A minibinder against a MoaD/ThiS family protein from Nitrospirota

The target, a MoaD/ThiS family protein, had this sequence: MITITLMGQLQTTDGERDLACELPTPVTVRQVIQRQGRGLRHMLQLLREKKVLVTINKRIASEDSLVQDGDAVRFVGHDGAGGSGLAPSF

The starting design was a 75-residue minibinder: SSEEEEEEAGEDPRSVELAVQFILRQVKRRGPRSKEEALEQARYFVAFLRFELPELSERLLRRARRRVMRRIRAQ

Backbone model:
């Protein structure tokens, strides 16, 4: 199981900031985002646009970095990245 | 020489550059009206990363800050 934490003003479409995901085999950050589906719908685009930063276990990572069982994944964005009134509702 | 000089000192260069690009993007989005304002906003976003991601190494943040400031001053 991995943990996913949304930092700053980031939250899921349902307003959640903490998710957990079963990970039977290592996958990339991109695949983690895709597996969350609607909950993290726009996260990949924000990451590619540098509006969001991702870390794995205290180290800055990219969409191609591998995530393994037991990893802590964190996404961070700033208020301006989420826009006022329209913060990304992943 | 031909050892392709391993870059073993300091943080992973990709991690530093990712932090630099994040900070520069946030500064650009704020639309600073002067170089001085851009430098102040960059300092703010370095502090933001330290606050939101306290586990990031100080070496990484120091290198990212130095590189961001250099790029803003060169504009």
């Amino acid at each position: 199981m991995i943990t996913i934490t949304l930092m700053g003003q980031l939250q899921t479409t349902d307003g959640e900031r903490d998710l957990a995901c079963e990970l039977p085999t290592p996958v990339t950050v991109r695949q983690v985002i895709q597996r969350q589906g609607r909950g993290l719908r726009h996260m990949l685009q924000l990451l590619r646009e540098k509006k969001v930063l991702v870390t794995i276990n205290k180290r800055i990572a990219s969409e191609d970095s591998l995530v393994q069982d037991g990893d802590a994944v964190r996404f961070v964005g700033h208020d301006g990245a989420g826009g006022s009134g329209l913060a990304p509702s992943f | 020489s031909s050892e392709e000089e391993e870059e073993e000192a300091g943080e992973d260069p990709r991690s530093v550059e990712l932090a630099v690009q994040f900070i520069l993007r946030q500064v650009k989005r704020r639309g600073p009206r002067s170089k001085e304002e851009a430098l102040e906003q960059a300092r703010y976003f370095v502090a933001f990363l330290r606050f939101e991601l306290p586990e990031l190494s100080e070496r990484l943040l120091r290198r990212a800050r130095r590189r961001v400031m250099r790029r803003i001053r060169a504009q």

The site consisted mainly of strands and loops. Target Leu53, Ile60 and Val76 offered a hydrophobic surface, bordered by Lys50, Lys51, Lys58, Arg74 and His78. The binder's second helix lay against target Ile60 and the stretch from Glu49 to Leu53, its third helix covered target Val76 to His78, and the following loop reached target Lys58 and Arg74. All structures and outcomes described here were computed predictions, unverified by measurement.

The first candidate, R25Q, was predicted to be a wash against the starting design. In the binder's second helix, Arg25 had hydrogen-bonded to the backbone of target Glu49 and rested against Lys50 and Lys51. Glutamine kept only the Lys50 contact, but removing a positive charge near Lys51 may have offset the losses. The starting design remained the running best.

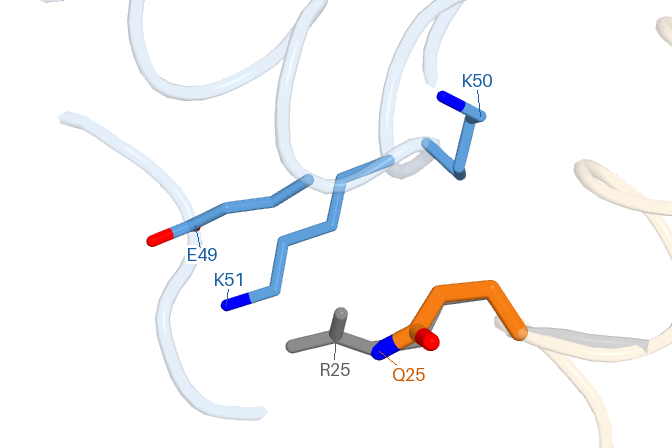
R25Q is shown with the old side chain in gray, the new one in orange, and target Glu49, Lys50 and Lys51 in blue. Dashes in these pictures mark polar contacts in a single prediction; the text counts only contacts that most of the models share.

The E52D candidate was compared with the running best, and its predicted binding was far worse. Binder Glu52, in the third helix, had hydrogen-bonded to the backbone of target Gly8 and leaned on Val76. Aspartate kept the charge but only grazed the target, probably because it was one methylene too short.

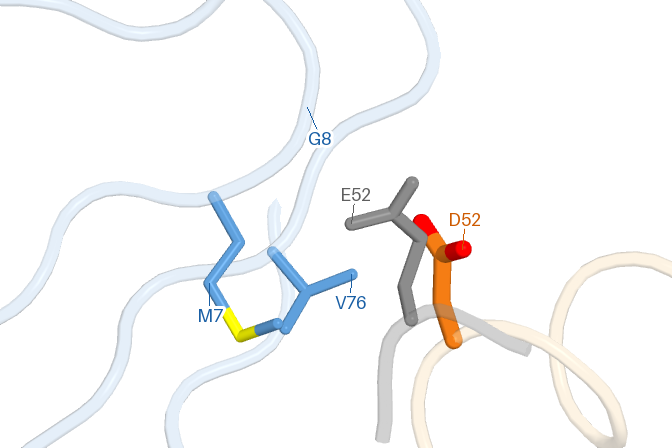
E52D is shown with target Met7, Gly8 and Val76.

In silico, R29M improved affinity over the running best. Binder Arg29, in the second helix, had hydrogen-bonded to the backbone of target Gly80 and Ala81 while holding its charge close to Lys51. Methionine gave up those bonds but still lay against Lys51, suggesting that packing without repulsion was the better trade. Binder Gln26 also moved its hydrogen bond from the backbone of target Lys50 to that of Lys51. R29M was carried forward.

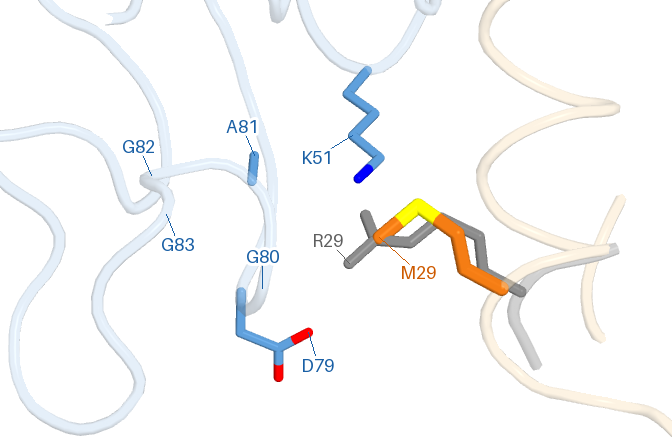
R29M is shown with target Lys51 and the stretch from Asp79 to Gly83.

E55D was predicted to make the binder more potent than the running best. In the loop after the binder's third helix, aspartate preserved both the packing against target Lys58 and the salt bridge to Arg74, while binder Leu53 lost touch with target Thr55. The contacts did not explain the gain, although a shorter side chain may lose less freedom on forming the same bridge. E55D joined R29M in the running best.

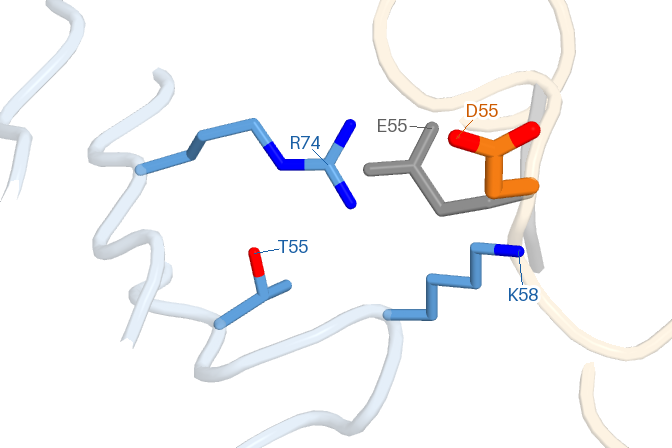
E55D is shown with target Thr55, Lys58 and Arg74.

L18R made no clear difference to modelled binding. Binder Leu18, in the second helix, had rested on target Ile60. Arginine kept that contact and extended to Ser62, its aliphatic stem presumably standing in for leucine. The change was not kept.

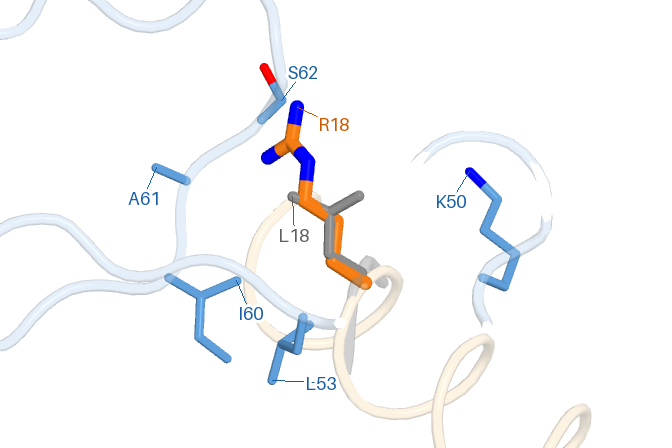
L18R is shown with target Ile60, Ala61 and Ser62.

When R30S was set against the running best, its computed binding was equivalent. Binder Arg30, in the second helix, had hydrogen-bonded to target His78 in the starting design but by now only brushed it. Serine made no lasting contact, and there was apparently little to lose. Arginine stayed.

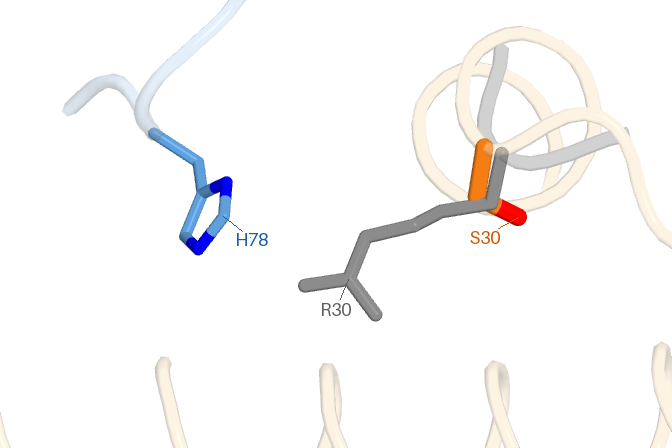
R30S is shown with target His78.

The modelled affinity of R30Q was on par with the running best. Glutamine, though longer than serine, also replaced the glancing contact with target His78 with nothing stable, and it was not adopted.

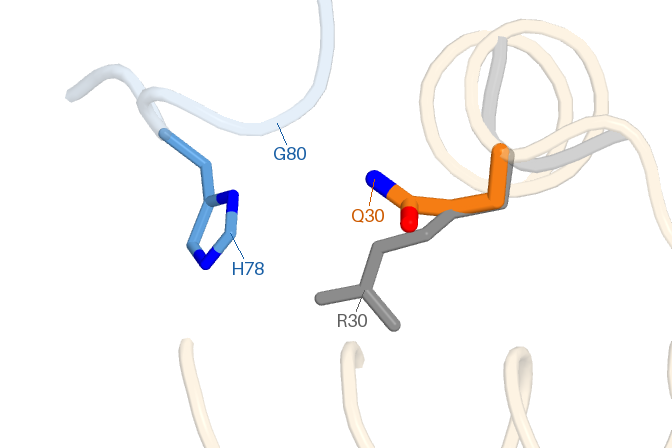
R30Q is shown with target His78 and Gly80.

R14L was expected to leave the binder about as potent as the running best. Binder Arg14, in the second helix, had only skimmed target Ser62, and leucine found no steady partner. Binder Leu18 gained contact with target Ser62 and binder Arg30 regained its bond to target His78, without evident benefit. The running best stood.

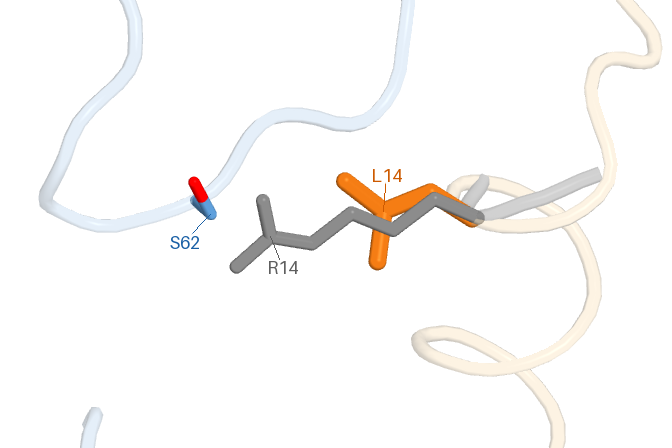
R14L is shown with target Ser62.

Y44A was a predicted impairment and was set aside. Binder Tyr44, in the third helix, had both packed against target His78 and hydrogen-bonded to it. Alanine did neither, and a new contact with target Phe90 apparently failed to compensate.

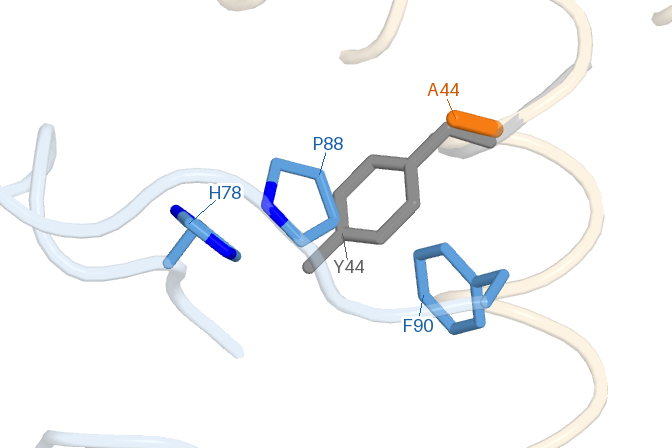
Y44A is shown with target His78, Pro88 and Phe90.

The E52Q candidate was weighed against the running best, and its predicted binding was about the same. Like glutamate, glutamine hydrogen-bonded to the backbone of target Gly8 and touched Gly8 and Val76. Taken with E52D, this suggested that reach mattered more here than charge. Glutamate was retained.

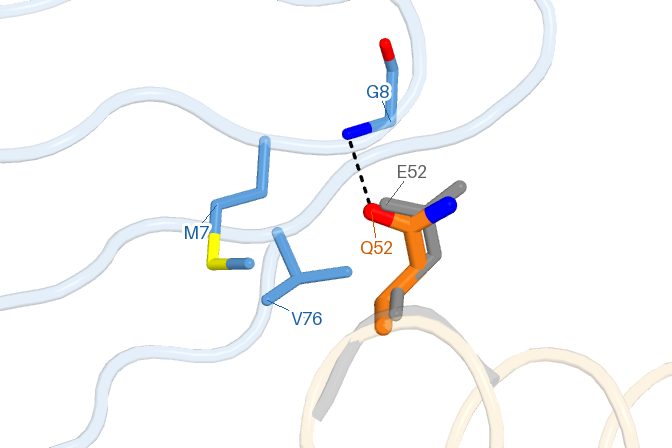
E52Q is shown with target Met7, Gly8 and Val76.

In silico, L53G roughly matched the affinity of the running best and did not replace it. The binder's loop residue Leu53 had lain against target Val76, which glycine scarcely reached. Binder Glu52 lost its bond and packing with target Gly8, and binder Leu49 parted from target Leu53. New contacts may have made up the difference, since binder Pro54 settled against target Met7 and Thr55, and binder Ser15 against target Ile60.

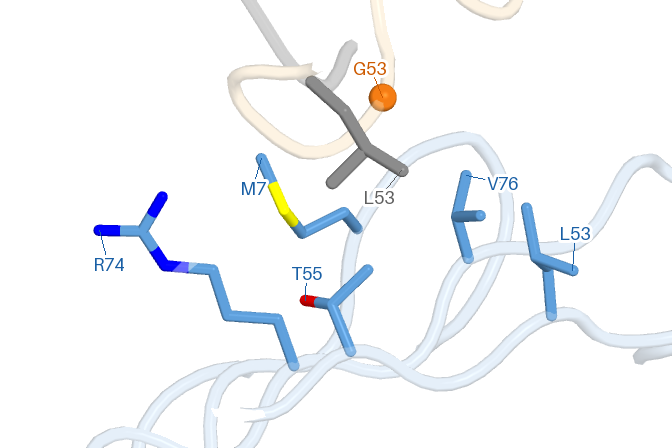
The binder's L53G is shown with target Met7, Thr55 and Val76.

A19E was predicted to make the binder far less potent than the running best, and it was dropped. Binder Ala19, in the second helix, had sat just within reach of target Leu53 and Ile60. The glutamate candidate could not be placed reliably on the target, so its contacts were unknown. A larger, charged group was plausibly hard to accommodate beside those hydrophobic side chains.

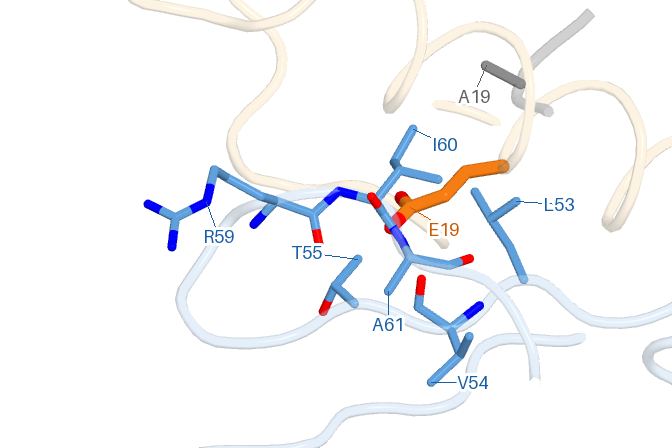
A19E, laid onto the earlier design's pose, is shown with target Leu53, Thr55 and Ile60.

L18F impaired modelled binding and was not kept. Phenylalanine retained leucine's contact with target Ile60 and added Ala61 and Ser62, but binder Phe48 and Glu52 both lost their packing against target Gly8. Since flexible arginine had been tolerated here, the rigid ring may have shifted how the binder sat.

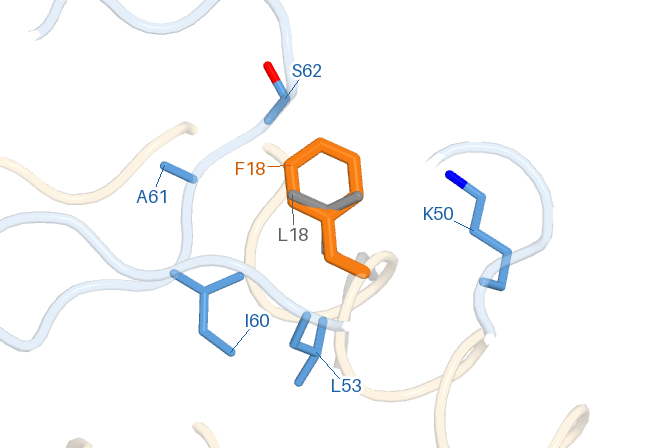
L18F is shown with target Ile60, Ala61 and Ser62.

Compared with the running best, L56T had worse computed binding. The binder's loop residue Leu56 had helped cover target Ile60, whereas the shorter, more polar threonine made no persistent contact. The lost hydrophobic cover was the likely cost, and leucine stayed.

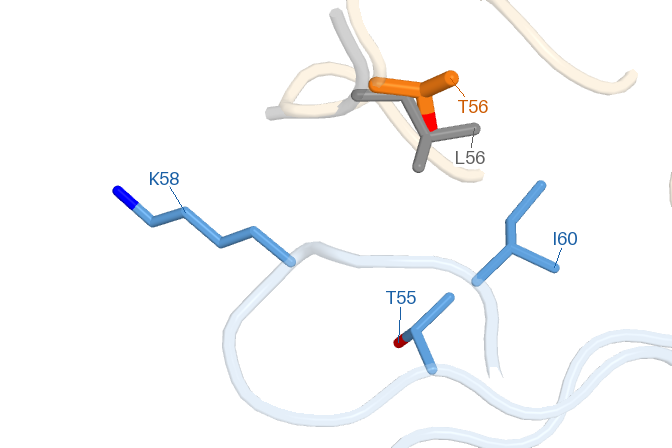
L56T is shown with target Thr55, Lys58 and Ile60.

With F48L, predicted affinity declined relative to the running best. Binder Phe48, in the third helix, had spread across target Gly8, Val76, Gly77 and His78. Leucine reached only His78, against which binder Tyr44 also stopped packing. A broad, flat ring seemed better suited to the surface left open by the glycines, and the change was discarded.

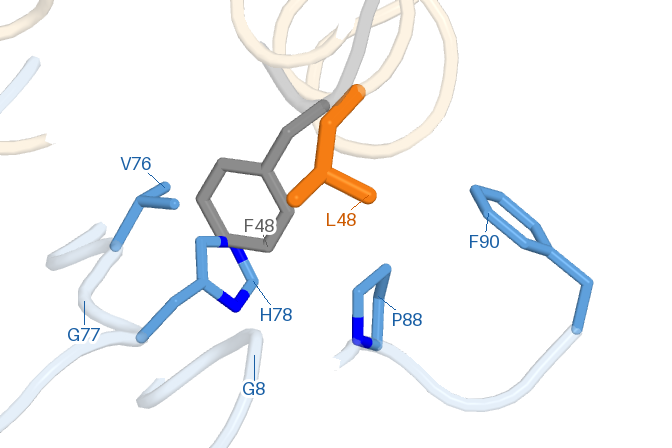
F48L is shown with target Gly8, Val76, Gly77 and His78.

F48S was expected to render the binder less potent than the running best. Serine touched target His78 and hydrogen-bonded to it, but binder Tyr44 lost its own bond to that residue, and the ring's other contacts vanished. A new salt bridge from binder Asp55 to target Lys58 apparently could not cover these losses, and phenylalanine remained.

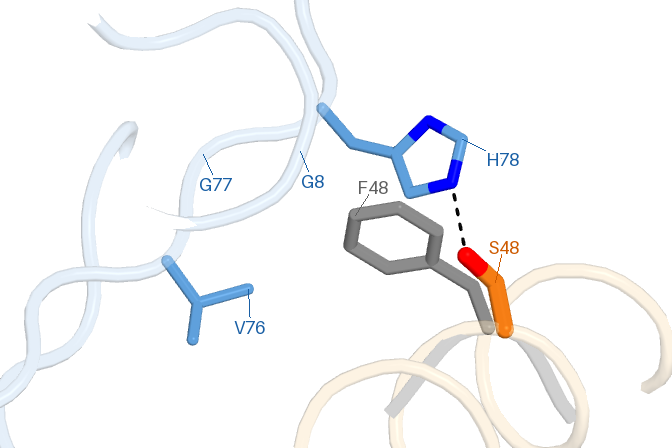
F48S is shown with target Gly8, Val76, Gly77 and His78.

Y44I was a predicted setback for binding and was not adopted. Isoleucine lost the tyrosine's packing and hydrogen bond with target His78 and found no stable substitute. Together with Y44A, this implied that an aliphatic side chain was insufficient, though neither candidate separated the value of the ring from that of the hydroxyl.

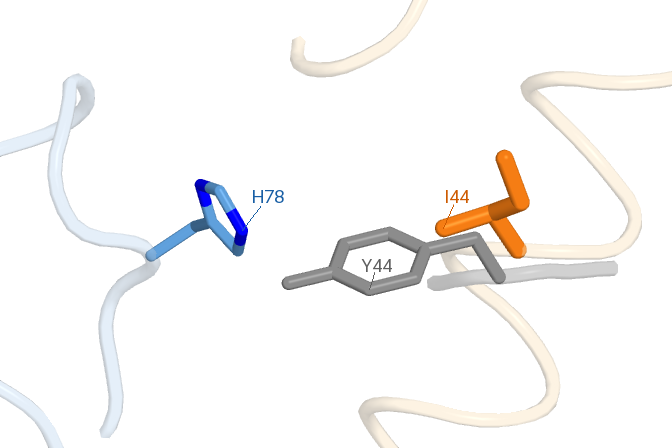
Y44I is shown with target His78.

The R25W candidate was assessed against the running best, and its modelled binding was far worse. Binder Arg25 had lain along target Lys50 and Lys51, whereas tryptophan touched only Lys50. Glutamine had shed the Lys51 contact harmlessly in the starting design, so the bulky indole was the likelier cause. Binder Phe48 and Glu52 also lost their packing against target Gly8, consistent with a disturbed fit. The change was dropped.

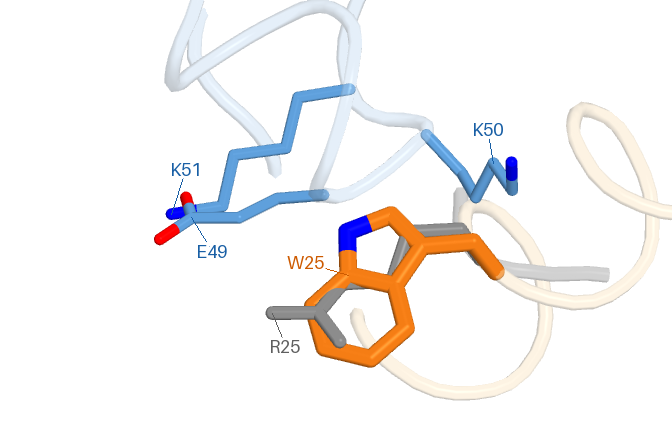
R25W is shown with target Glu49, Lys50 and Lys51.

The best design overall carried R29M and E55D. It had a confidently modelled interface and was predicted to bind better than the starting design. Its sequence was: SSEEEEEEAGEDPRSVELAVQFILRQVKMRGPRSKEEALEQARYFVAFLRFELPDLSERLLRRARRRVMRRIRAQ

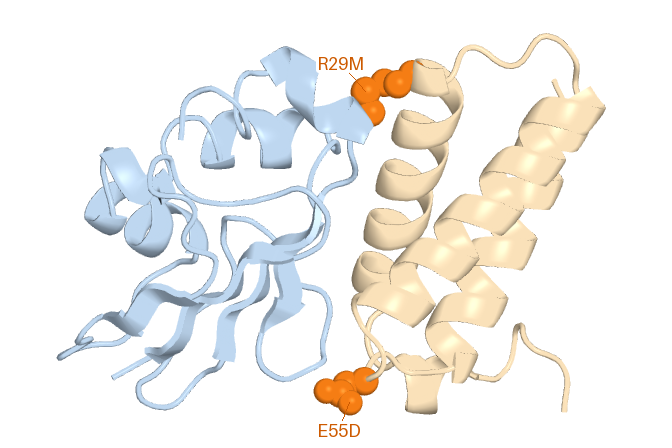
The final complex is shown with the target in pale blue, the binder in pale orange, and the side chains changed by R29M and E55D as orange spheres.

The predictions favored a binder with aromatic side chains on its third helix, Phe48 lying across target Gly8 and Val76 to His78, and Tyr44 engaging target His78. They also favored leucine at binder position 56 against target Ile60, with leucine or arginine at position 18. Binder Phe22, Phe45, Leu49 and Leu60 supplied further packing but were never varied. Among the polar contacts, the preferred binder residues were neutral methionine at 29 beside target Lys51, aspartate at 55 opposite target Arg74, and glutamate or glutamine at 52, long enough to reach target Gly8 and Val76.

Binder positions 14, 30 and 53 tolerated the changes tried. The predictions argued against aliphatic or small replacements at 44 and 48, threonine at 56 and phenylalanine at 18, and most strongly against a shortened side chain at 52, tryptophan at 25, or glutamate in place of the binder's small Ala19.